Mutating a nanobody against the acetylase RimI

The surface this nanobody covers on RimI, the ribosomal protein S18 acetylase, is a largely hydrophobic patch where beta strands meet a helix, bordered by loops and charged side chains. All structures and outcomes here are computed predictions, plausible but not verified by measurement.

The target sequence: MEIRPATHDDRDRIREVARETWHDTYDELEAETIDATIDEWYGDDALETAMTKPGTAFLVAEREKEVVGFTHGVVTEEEGDILRLSVHPDYQDEGIGTALYERLREDLQDFNMERMRAIDLASNEEGKGFYEHHGFEVTGEDTVEIGDEERTEVVYTLEL

The starting nanobody: EVQLVESGGGLVQPGGSLRLSCAASGFNIGYYWMSWVRQAPGKGLEWVAVINHDSEYIDYVDSVKGRFTISRDNAKKSLYLQMNSLRAEDTAVYYCARAPALFVEKAVEFAVRGQGTLVTVSS

Structure prediction before any mutation:
């Protein structure tokens, strides 16, 4: 298994991984809402920017030439944020999420960043367990609009 | 072991050219941004250039634009700096550095950096 930068050819598969992960994770969301949100958040232009812009990274986990997970991180002067971290449902519990997270942490430590954050929907219990296992603590909440509704996001913080 | 080894430095007259090379080992260079930084005698580190993993993003410090060209060959695990129209103020130790995917513009501090190669531009 390799962690590598996403390429332009990965875009359709990244959306597929995201879509299948959301359908598996969020029973409370309608299928049409999930599909529209994925098309918006993982549109070709958004992914292109994430792949090439300084201060932004989009990484994939590749197993036997198949993308099975991805992460999207951004950095400011003081901290780095995990905006997205997804592992395809068929490949969960195989250490893929940890490998993606560790590569982003390596990058932030190479820059001597002070903090790392992760932002995830409050309804994602697996995400909560994942970030708490890695030593993150809840430090805040935010809102995001998905479909016609505001949803709660949780902010997790790790001192580096 | 993760290593970066620079070569190609030397003594050159003003207006001359040098090509620096950096050989990477112990990691996949194609998975990282790469950078050149330099340190002139008695001065701090200065960022010179950066190139992303597939060469789609390239940037330079203003003082070398049009004279220096950064490039990479991922298959050969190598990073290069072509330096043309060299000036006395280009005299420095030049370091190859592994830049993380979350590169911050003009960064000079890197956890993975080579030992450097000396470039002297003098009459």

Numbering runs sequentially along each chain and follows no antibody scheme. Each candidate is made from the running best, initially the starting nanobody, and its mutations carry forward only if it improves on that design.

Following Tyr31Trp+Arg98Lys, the complex shows impaired predicted binding. In CDR1, Tyr31 hydrogen bonds to the target's Glu2 and Arg103 and rests on Ile3, Arg4 and Pro5, while Arg98 in CDR3 forms a salt bridge with target Asp110. The candidate has no reliable pose. Tryptophan lacks the hydroxyl and lysine has a shorter reach, so either could be responsible.

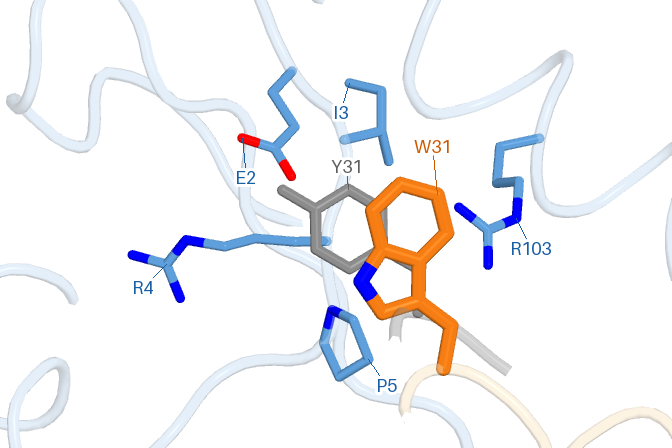
Tyr31Trp near target Glu2, Arg4, Pro5 and Arg103, with the old side chain gray, the new one orange and target residues blue. Here and below, any dashes link polar atoms that lie close in one sampled model; the text goes by what most predictions agree on, which may be fewer bonds.

The Tyr32Glu+Val104Leu variant is predicted to bind less avidly than the running best. Tyr32 in CDR1 lies against target Arg103 and hydrogen bonds to Glu106, and Val104 in CDR3 touches target Val75 and Phe111. The new placement is uncertain. Glutamate might repel Glu106, or leucine might crowd a spot that suits valine.

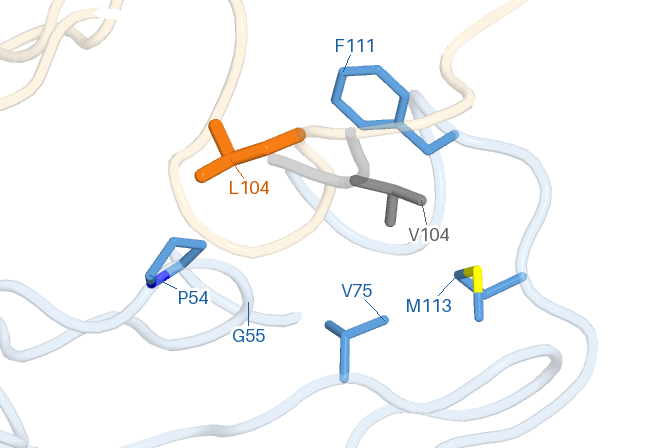
Val104Leu with target Val75, Phe111 and Met113.

The short version for Glu56Tyr: worse predicted binding. This CDR2 glutamate sits near the like charge of target Glu48, but it also touches and hydrogen bonds to target His8. No dependable pose emerges with tyrosine, so I can only suggest that disturbing the His8 interaction costs more than removing the repulsion gains.

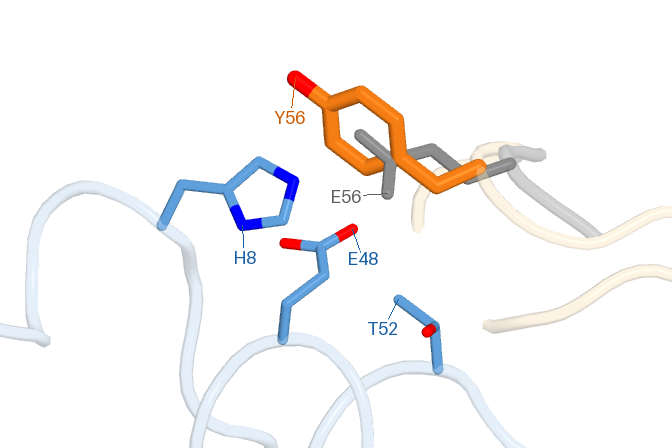
Glu56Tyr with target His8, Glu48 and Thr52.

If the binder is edited by Leu102Phe+Lys106Arg, it is expected to bind more strongly. Both sites are in CDR3. Leu102 sits between the target's strands (Thr56, Ala57, Gly73 to Val75) and helix (Asp107, Leu108). Phenylalanine keeps most of these neighbors and exchanges Thr56 for target Leu104, plausibly filling the hydrophobic pocket better. Neither residue at 106 makes a lasting contact, though this pair alone cannot assign credit. The candidate becomes the running best.

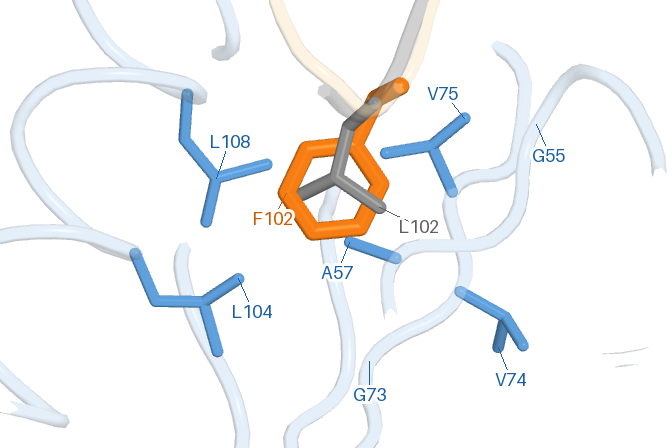
Leu102Phe among target Ala57, Val75, Leu104 and Leu108.

Phe110Lys is predicted to render the binder far less potent at binding than the running best. Phe110 in CDR3 has no consistent target contact here, and the variant cannot be placed with confidence, so contacts don't explain the drop. Perhaps the ring supports the loop's shape in a way a charged chain cannot.

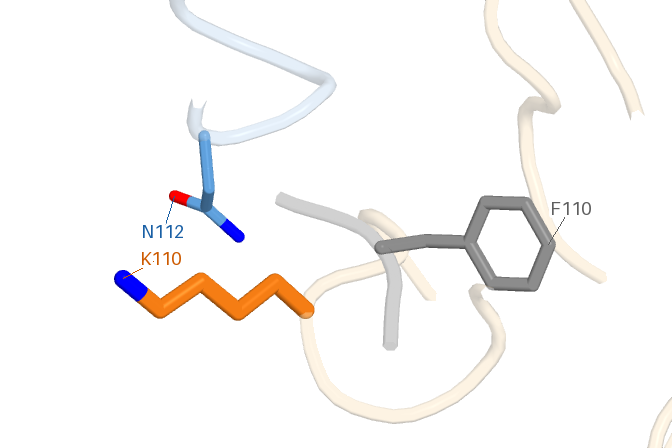
Phe110Lys near target Asn112, with the variant overlaid on the earlier design's pose.

The Tyr57Leu+Phe102Asn variant is predicted to bind much worse. Tyr57 in CDR2 leans on target Pro54, and Phe102 occupies the pocket. The model settles on no clear arrangement for the new residues. A small polar amide is a poor match for a greasy pocket, but losing the ring against the proline may also contribute.

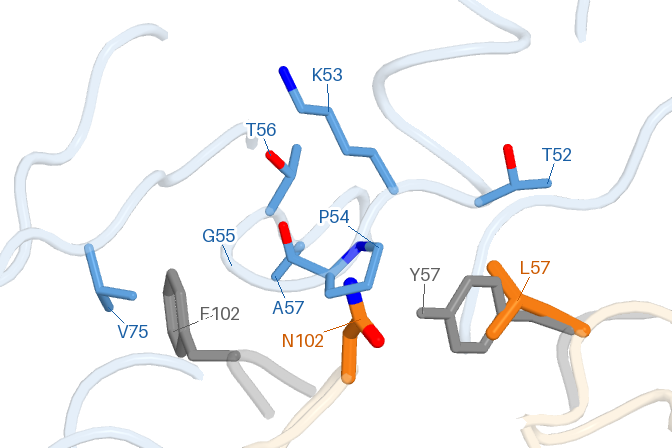
Tyr57Leu+Phe102Asn overlaid on the earlier design's pose, with target Pro54, Ala57 and Val75.

Following Ala101Ile, modelled binding is impaired. Ala101 in CDR3 hydrogen bonds through its backbone to target Asp107. Isoleucine keeps that bond and adds packing against target Ala57, Leu59, Arg103 and Asp107, so the contacts alone would suggest a gain. The branched side chain may fit awkwardly beside the pocket.

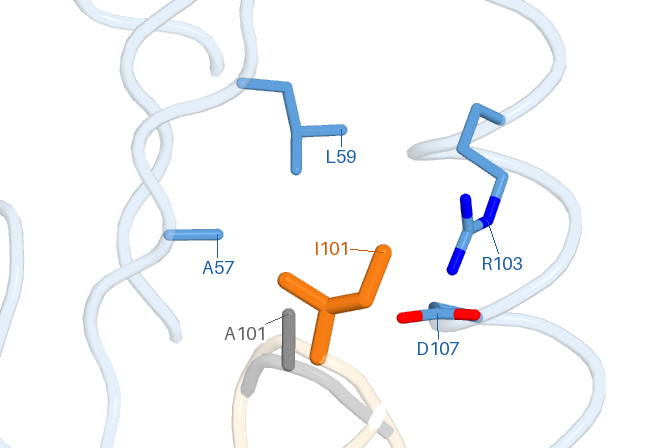
Ala101Ile with target Ala57, Leu59, Arg103 and Asp107.

The Tyr31Asp variant is expected to bind far less avidly than the running best. Tyr31 covers target Arg4 and Pro5 and hydrogen bonds to Glu2 and Arg103, whereas aspartate yields no trustworthy pose. It removes the ring and could bring negative charge near Glu2. Together with the earlier tryptophan candidate, this suggests that tyrosine's particular shape and hydroxyl suit the site.

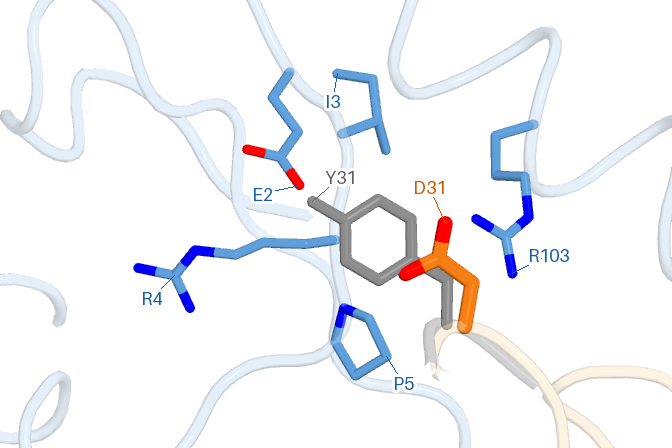
Tyr31Asp with target Glu2, Arg4, Pro5 and Arg103.

The short version for Tyr32Phe+Pro100Asp: much worse predicted binding. Tyr32 rests on target Arg103, and Pro100 in CDR3 lies against Asp107 and Phe111 of the target helix. The variant's contacts are unresolved. I suspect the aspartate, which would face a helix already carrying Glu106, Asp107 and Asp110, but the lost hydroxyl is not tested separately.

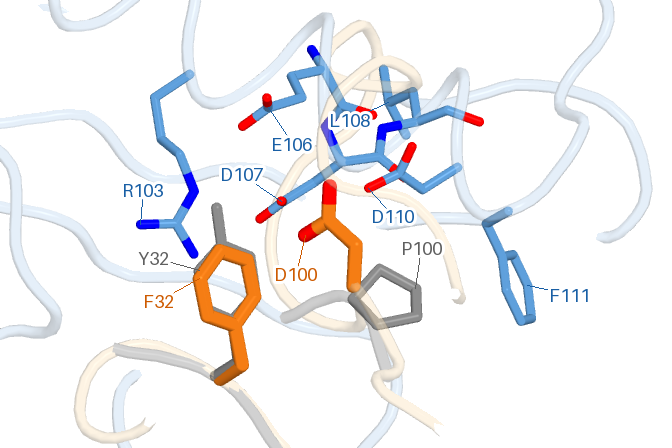
Tyr32Phe+Pro100Asp overlaid on the earlier design's pose, with target Arg103, Asp107, Asp110 and Phe111.

If the binder carries Phe103Met, it is predicted to bind less strongly. Phe103 in CDR3 makes a backbone-to-backbone hydrogen bond with target Gly55. Methionine loses that bond and touches target Phe111 instead. A side chain can influence where its backbone lies, and the ring may help hold this stretch in position.

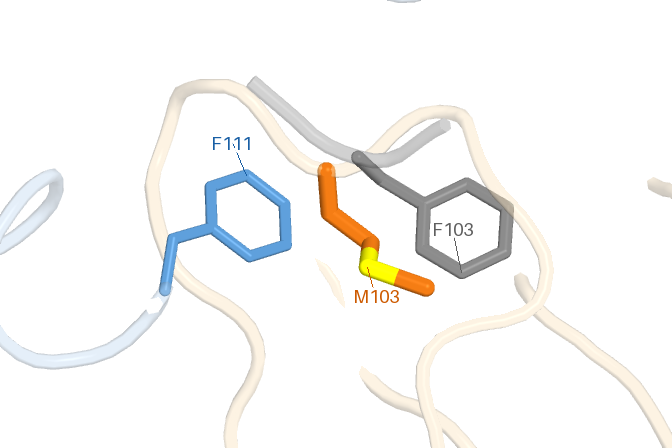
Phe103Met with target Phe111.

Phe102Leu is expected to make the nanobody a less potent binder than the running best. Leucine occupies much the same pocket, adding target Thr56 and meeting Asp107 through a backbone hydrogen bond instead of packing, while binder Trp33 gains contact with target Lys53. Because Arg106 stays, this reversal isolates position 102 and shows that the model prefers phenylalanine, probably for its larger hydrophobic surface.

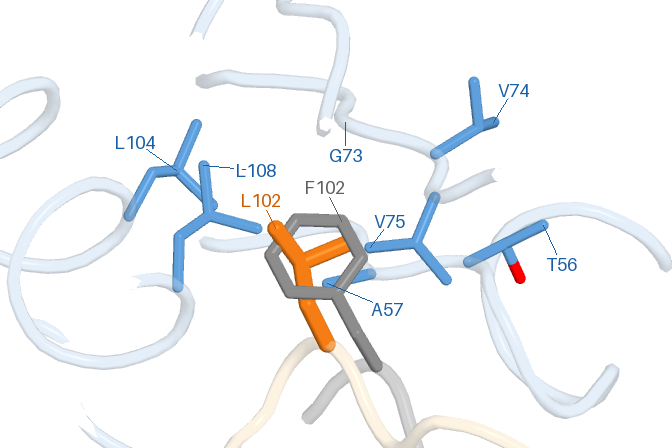
Phe102Leu among target Thr56, Ala57, Val75, Leu104 and Leu108.

The Ala99Met variant is predicted to bind better. Ala99 in CDR3 has no lasting target contact, and methionine only grazes target Phe111. Elsewhere, binder Ala101 now meets target Leu59, Phe103 meets target Pro54, and Arg106 hydrogen bonds to the backbone of target Glu77. Binder Tyr31 and Tyr32 let go of target Arg103, and Arg98 loses its salt bridge. The benefit therefore seems indirect, perhaps from a reseated loop. This candidate is the new running best.

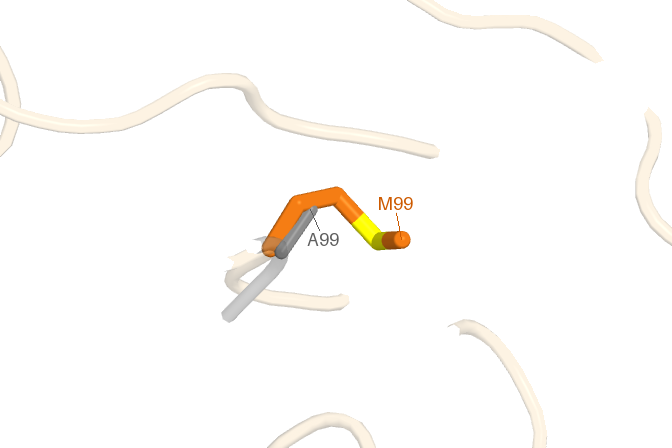
Ala99Met, with no target residue close enough to draw.

Following Phe110Lys on this new background, predicted binding is severely impaired. Binder Phe110 now lies against target Phe111 and Asn112. Lysine touches target Asp110 instead, and binder Phe103 loses target Pro54. Since the mutation is costly whether or not the ring contacts the target, a role in supporting CDR3 remains plausible.

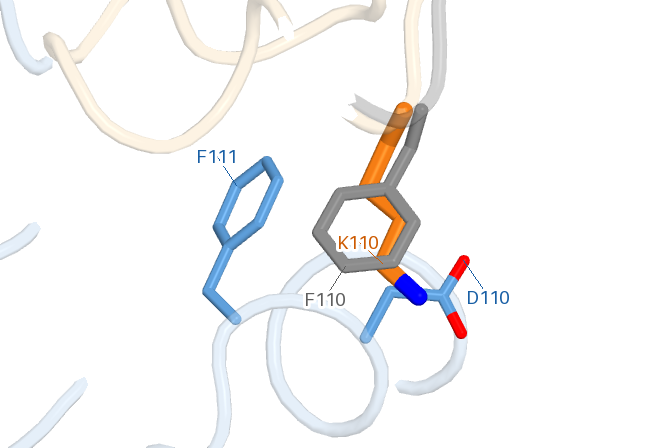
Phe110Lys with target Asp110 and Phe111, the old binder overlaid on the new pose.

The Ala107Phe+Glu109Leu variant is predicted to bind far less avidly than the running best. In CDR3, position 107 touches target Phe111 before and after, and position 109 has no regular partner either way. Binder Phe103 gains a backbone bond to target Thr56 and Glu56 moves clear of target Glu48, but Tyr57 loses target Pro54 and Arg106 loses target Glu77. The binder appears to shift, and either mutation could be the cause.

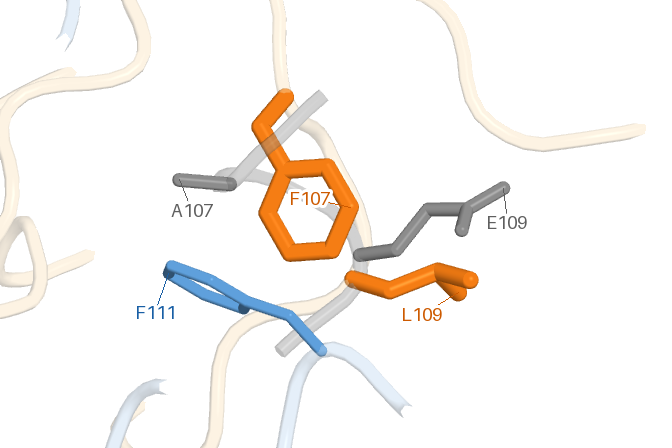
Ala107Phe+Glu109Leu with target Phe111, the old binder overlaid on the new pose.

The short version for Pro100Gly+Ala107Phe: better predicted binding. Glycine gives up proline's packing against target Asp107 and Phe111, only brushing Arg103 and Asp107. Binder Phe107 keeps target Phe111 and reaches Met113, both good partners for an aromatic ring. Ala107Phe also appears in the previous candidate, so context matters: glycine may let the loop seat the ring, or Glu109Leu may have done the earlier harm. Both new mutations join the running best.

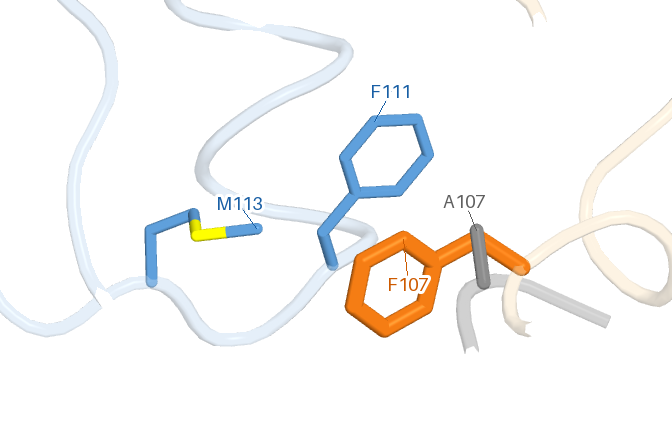
Ala107Phe with target Phe111 and Met113.

If the binder is edited by Trp33Met+Arg106Ile, it is expected to bind much less strongly. Trp33 in CDR1 spans the target's Thr52, Lys53 and Pro54, and Arg106 now has both a salt bridge and a hydrogen bond with target Glu77. No convincing pose results. Methionine lacks the broad flat face and isoleucine lacks the charge, so both could hurt.

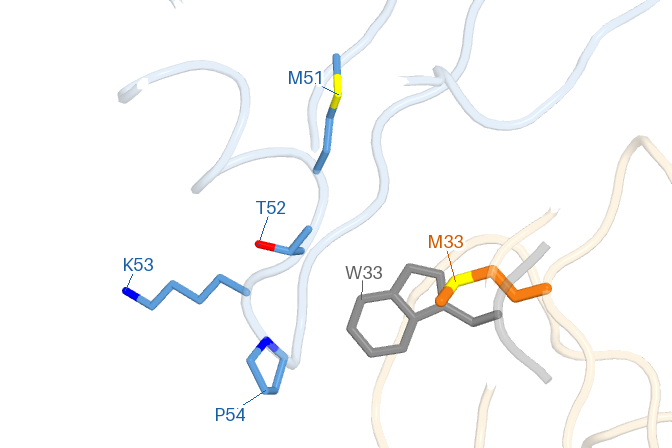
Trp33Met with target Met51, Thr52, Lys53 and Pro54.

Asn52Ile+Phe107Leu is expected to leave the nanobody far less potent at binding than the running best. In CDR2, isoleucine turns a glancing contact with target Thr52 into packing. Leu107 keeps target Phe111 but no longer reaches Met113, and binder Phe102 loses its contact with target Gly55. The smaller residue at 107 and the missing amide at 52 are both suspects.

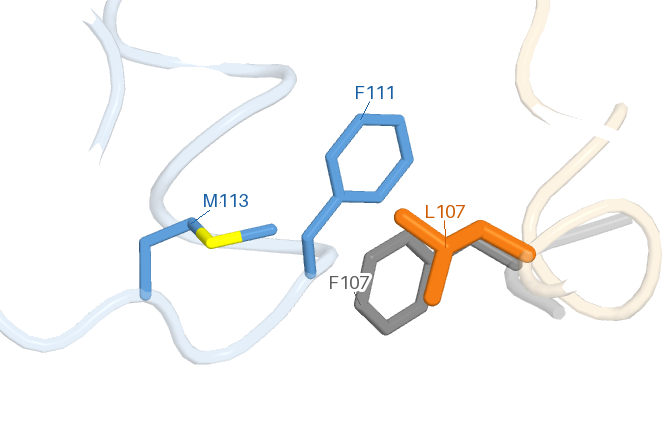
Phe107Leu with target Phe111 and Met113.

The Asn52Thr variant is predicted to bind much worse. The faint contact with target Thr52 disappears and binder Phe102 again loses target Gly55, although Arg106 gains a hydrogen bond to the backbone of target Thr76. These small changes hardly explain so large a drop. Asparagine may organize CDR2 in a way that beta-branched threonine and isoleucine cannot.

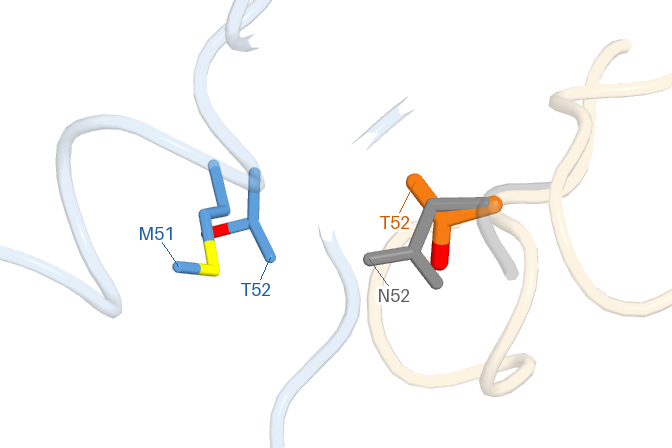
Asn52Thr with target Met51 and Thr52.

The overall best design is Ala99Met+Pro100Gly+Leu102Phe+Lys106Arg+Ala107Phe. It has a confidently modelled interface and is predicted to bind far better than the starting nanobody.

Its sequence: EVQLVESGGGLVQPGGSLRLSCAASGFNIGYYWMSWVRQAPGKGLEWVAVINHDSEYIDYVDSVKGRFTISRDNAKKSLYLQMNSLRAEDTAVYYCARMGAFFVERFVEFAVRGQGTLVTVSS

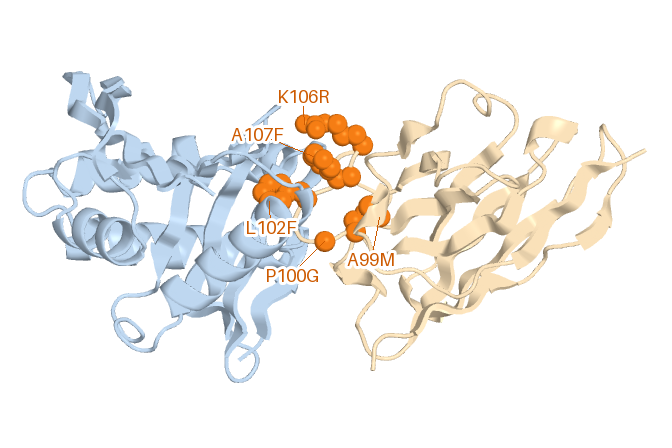
The whole final complex, with the target pale blue, the binder pale orange and side chains that differ from the start as orange spheres.

Against this face of RimI, the predictions favor a hydrophobic CDR3 built around Phe102, whose ring fills the pocket between strands and helix. Backbone hydrogen bonds flank it, from Ala101 to target Asp107 and from Phe103 to target Gly55. The predictions also favor methionine at 99, and phenylalanine at 107 against target Phe111 and Met113 when paired with glycine at 100. Around that core, the preferred design keeps Val104 on target Val75, a positive Arg106 at target Glu77, Tyr31 and Tyr32 on the target's N-terminal segment, and the aromatic Trp33 and Tyr57 on target Pro54.

The predictions argue against branched bulk at 101, leucine at 102, methionine at 103, aspartate at 31 and tyrosine at 56. Less certainly, since the evidence comes from paired mutations, they disfavor a polar residue in the pocket and acids facing the target's acidic helix. They also favor leaving the binder's Asn52 and Phe110 alone, because a residue with little target contact can still be costly to replace.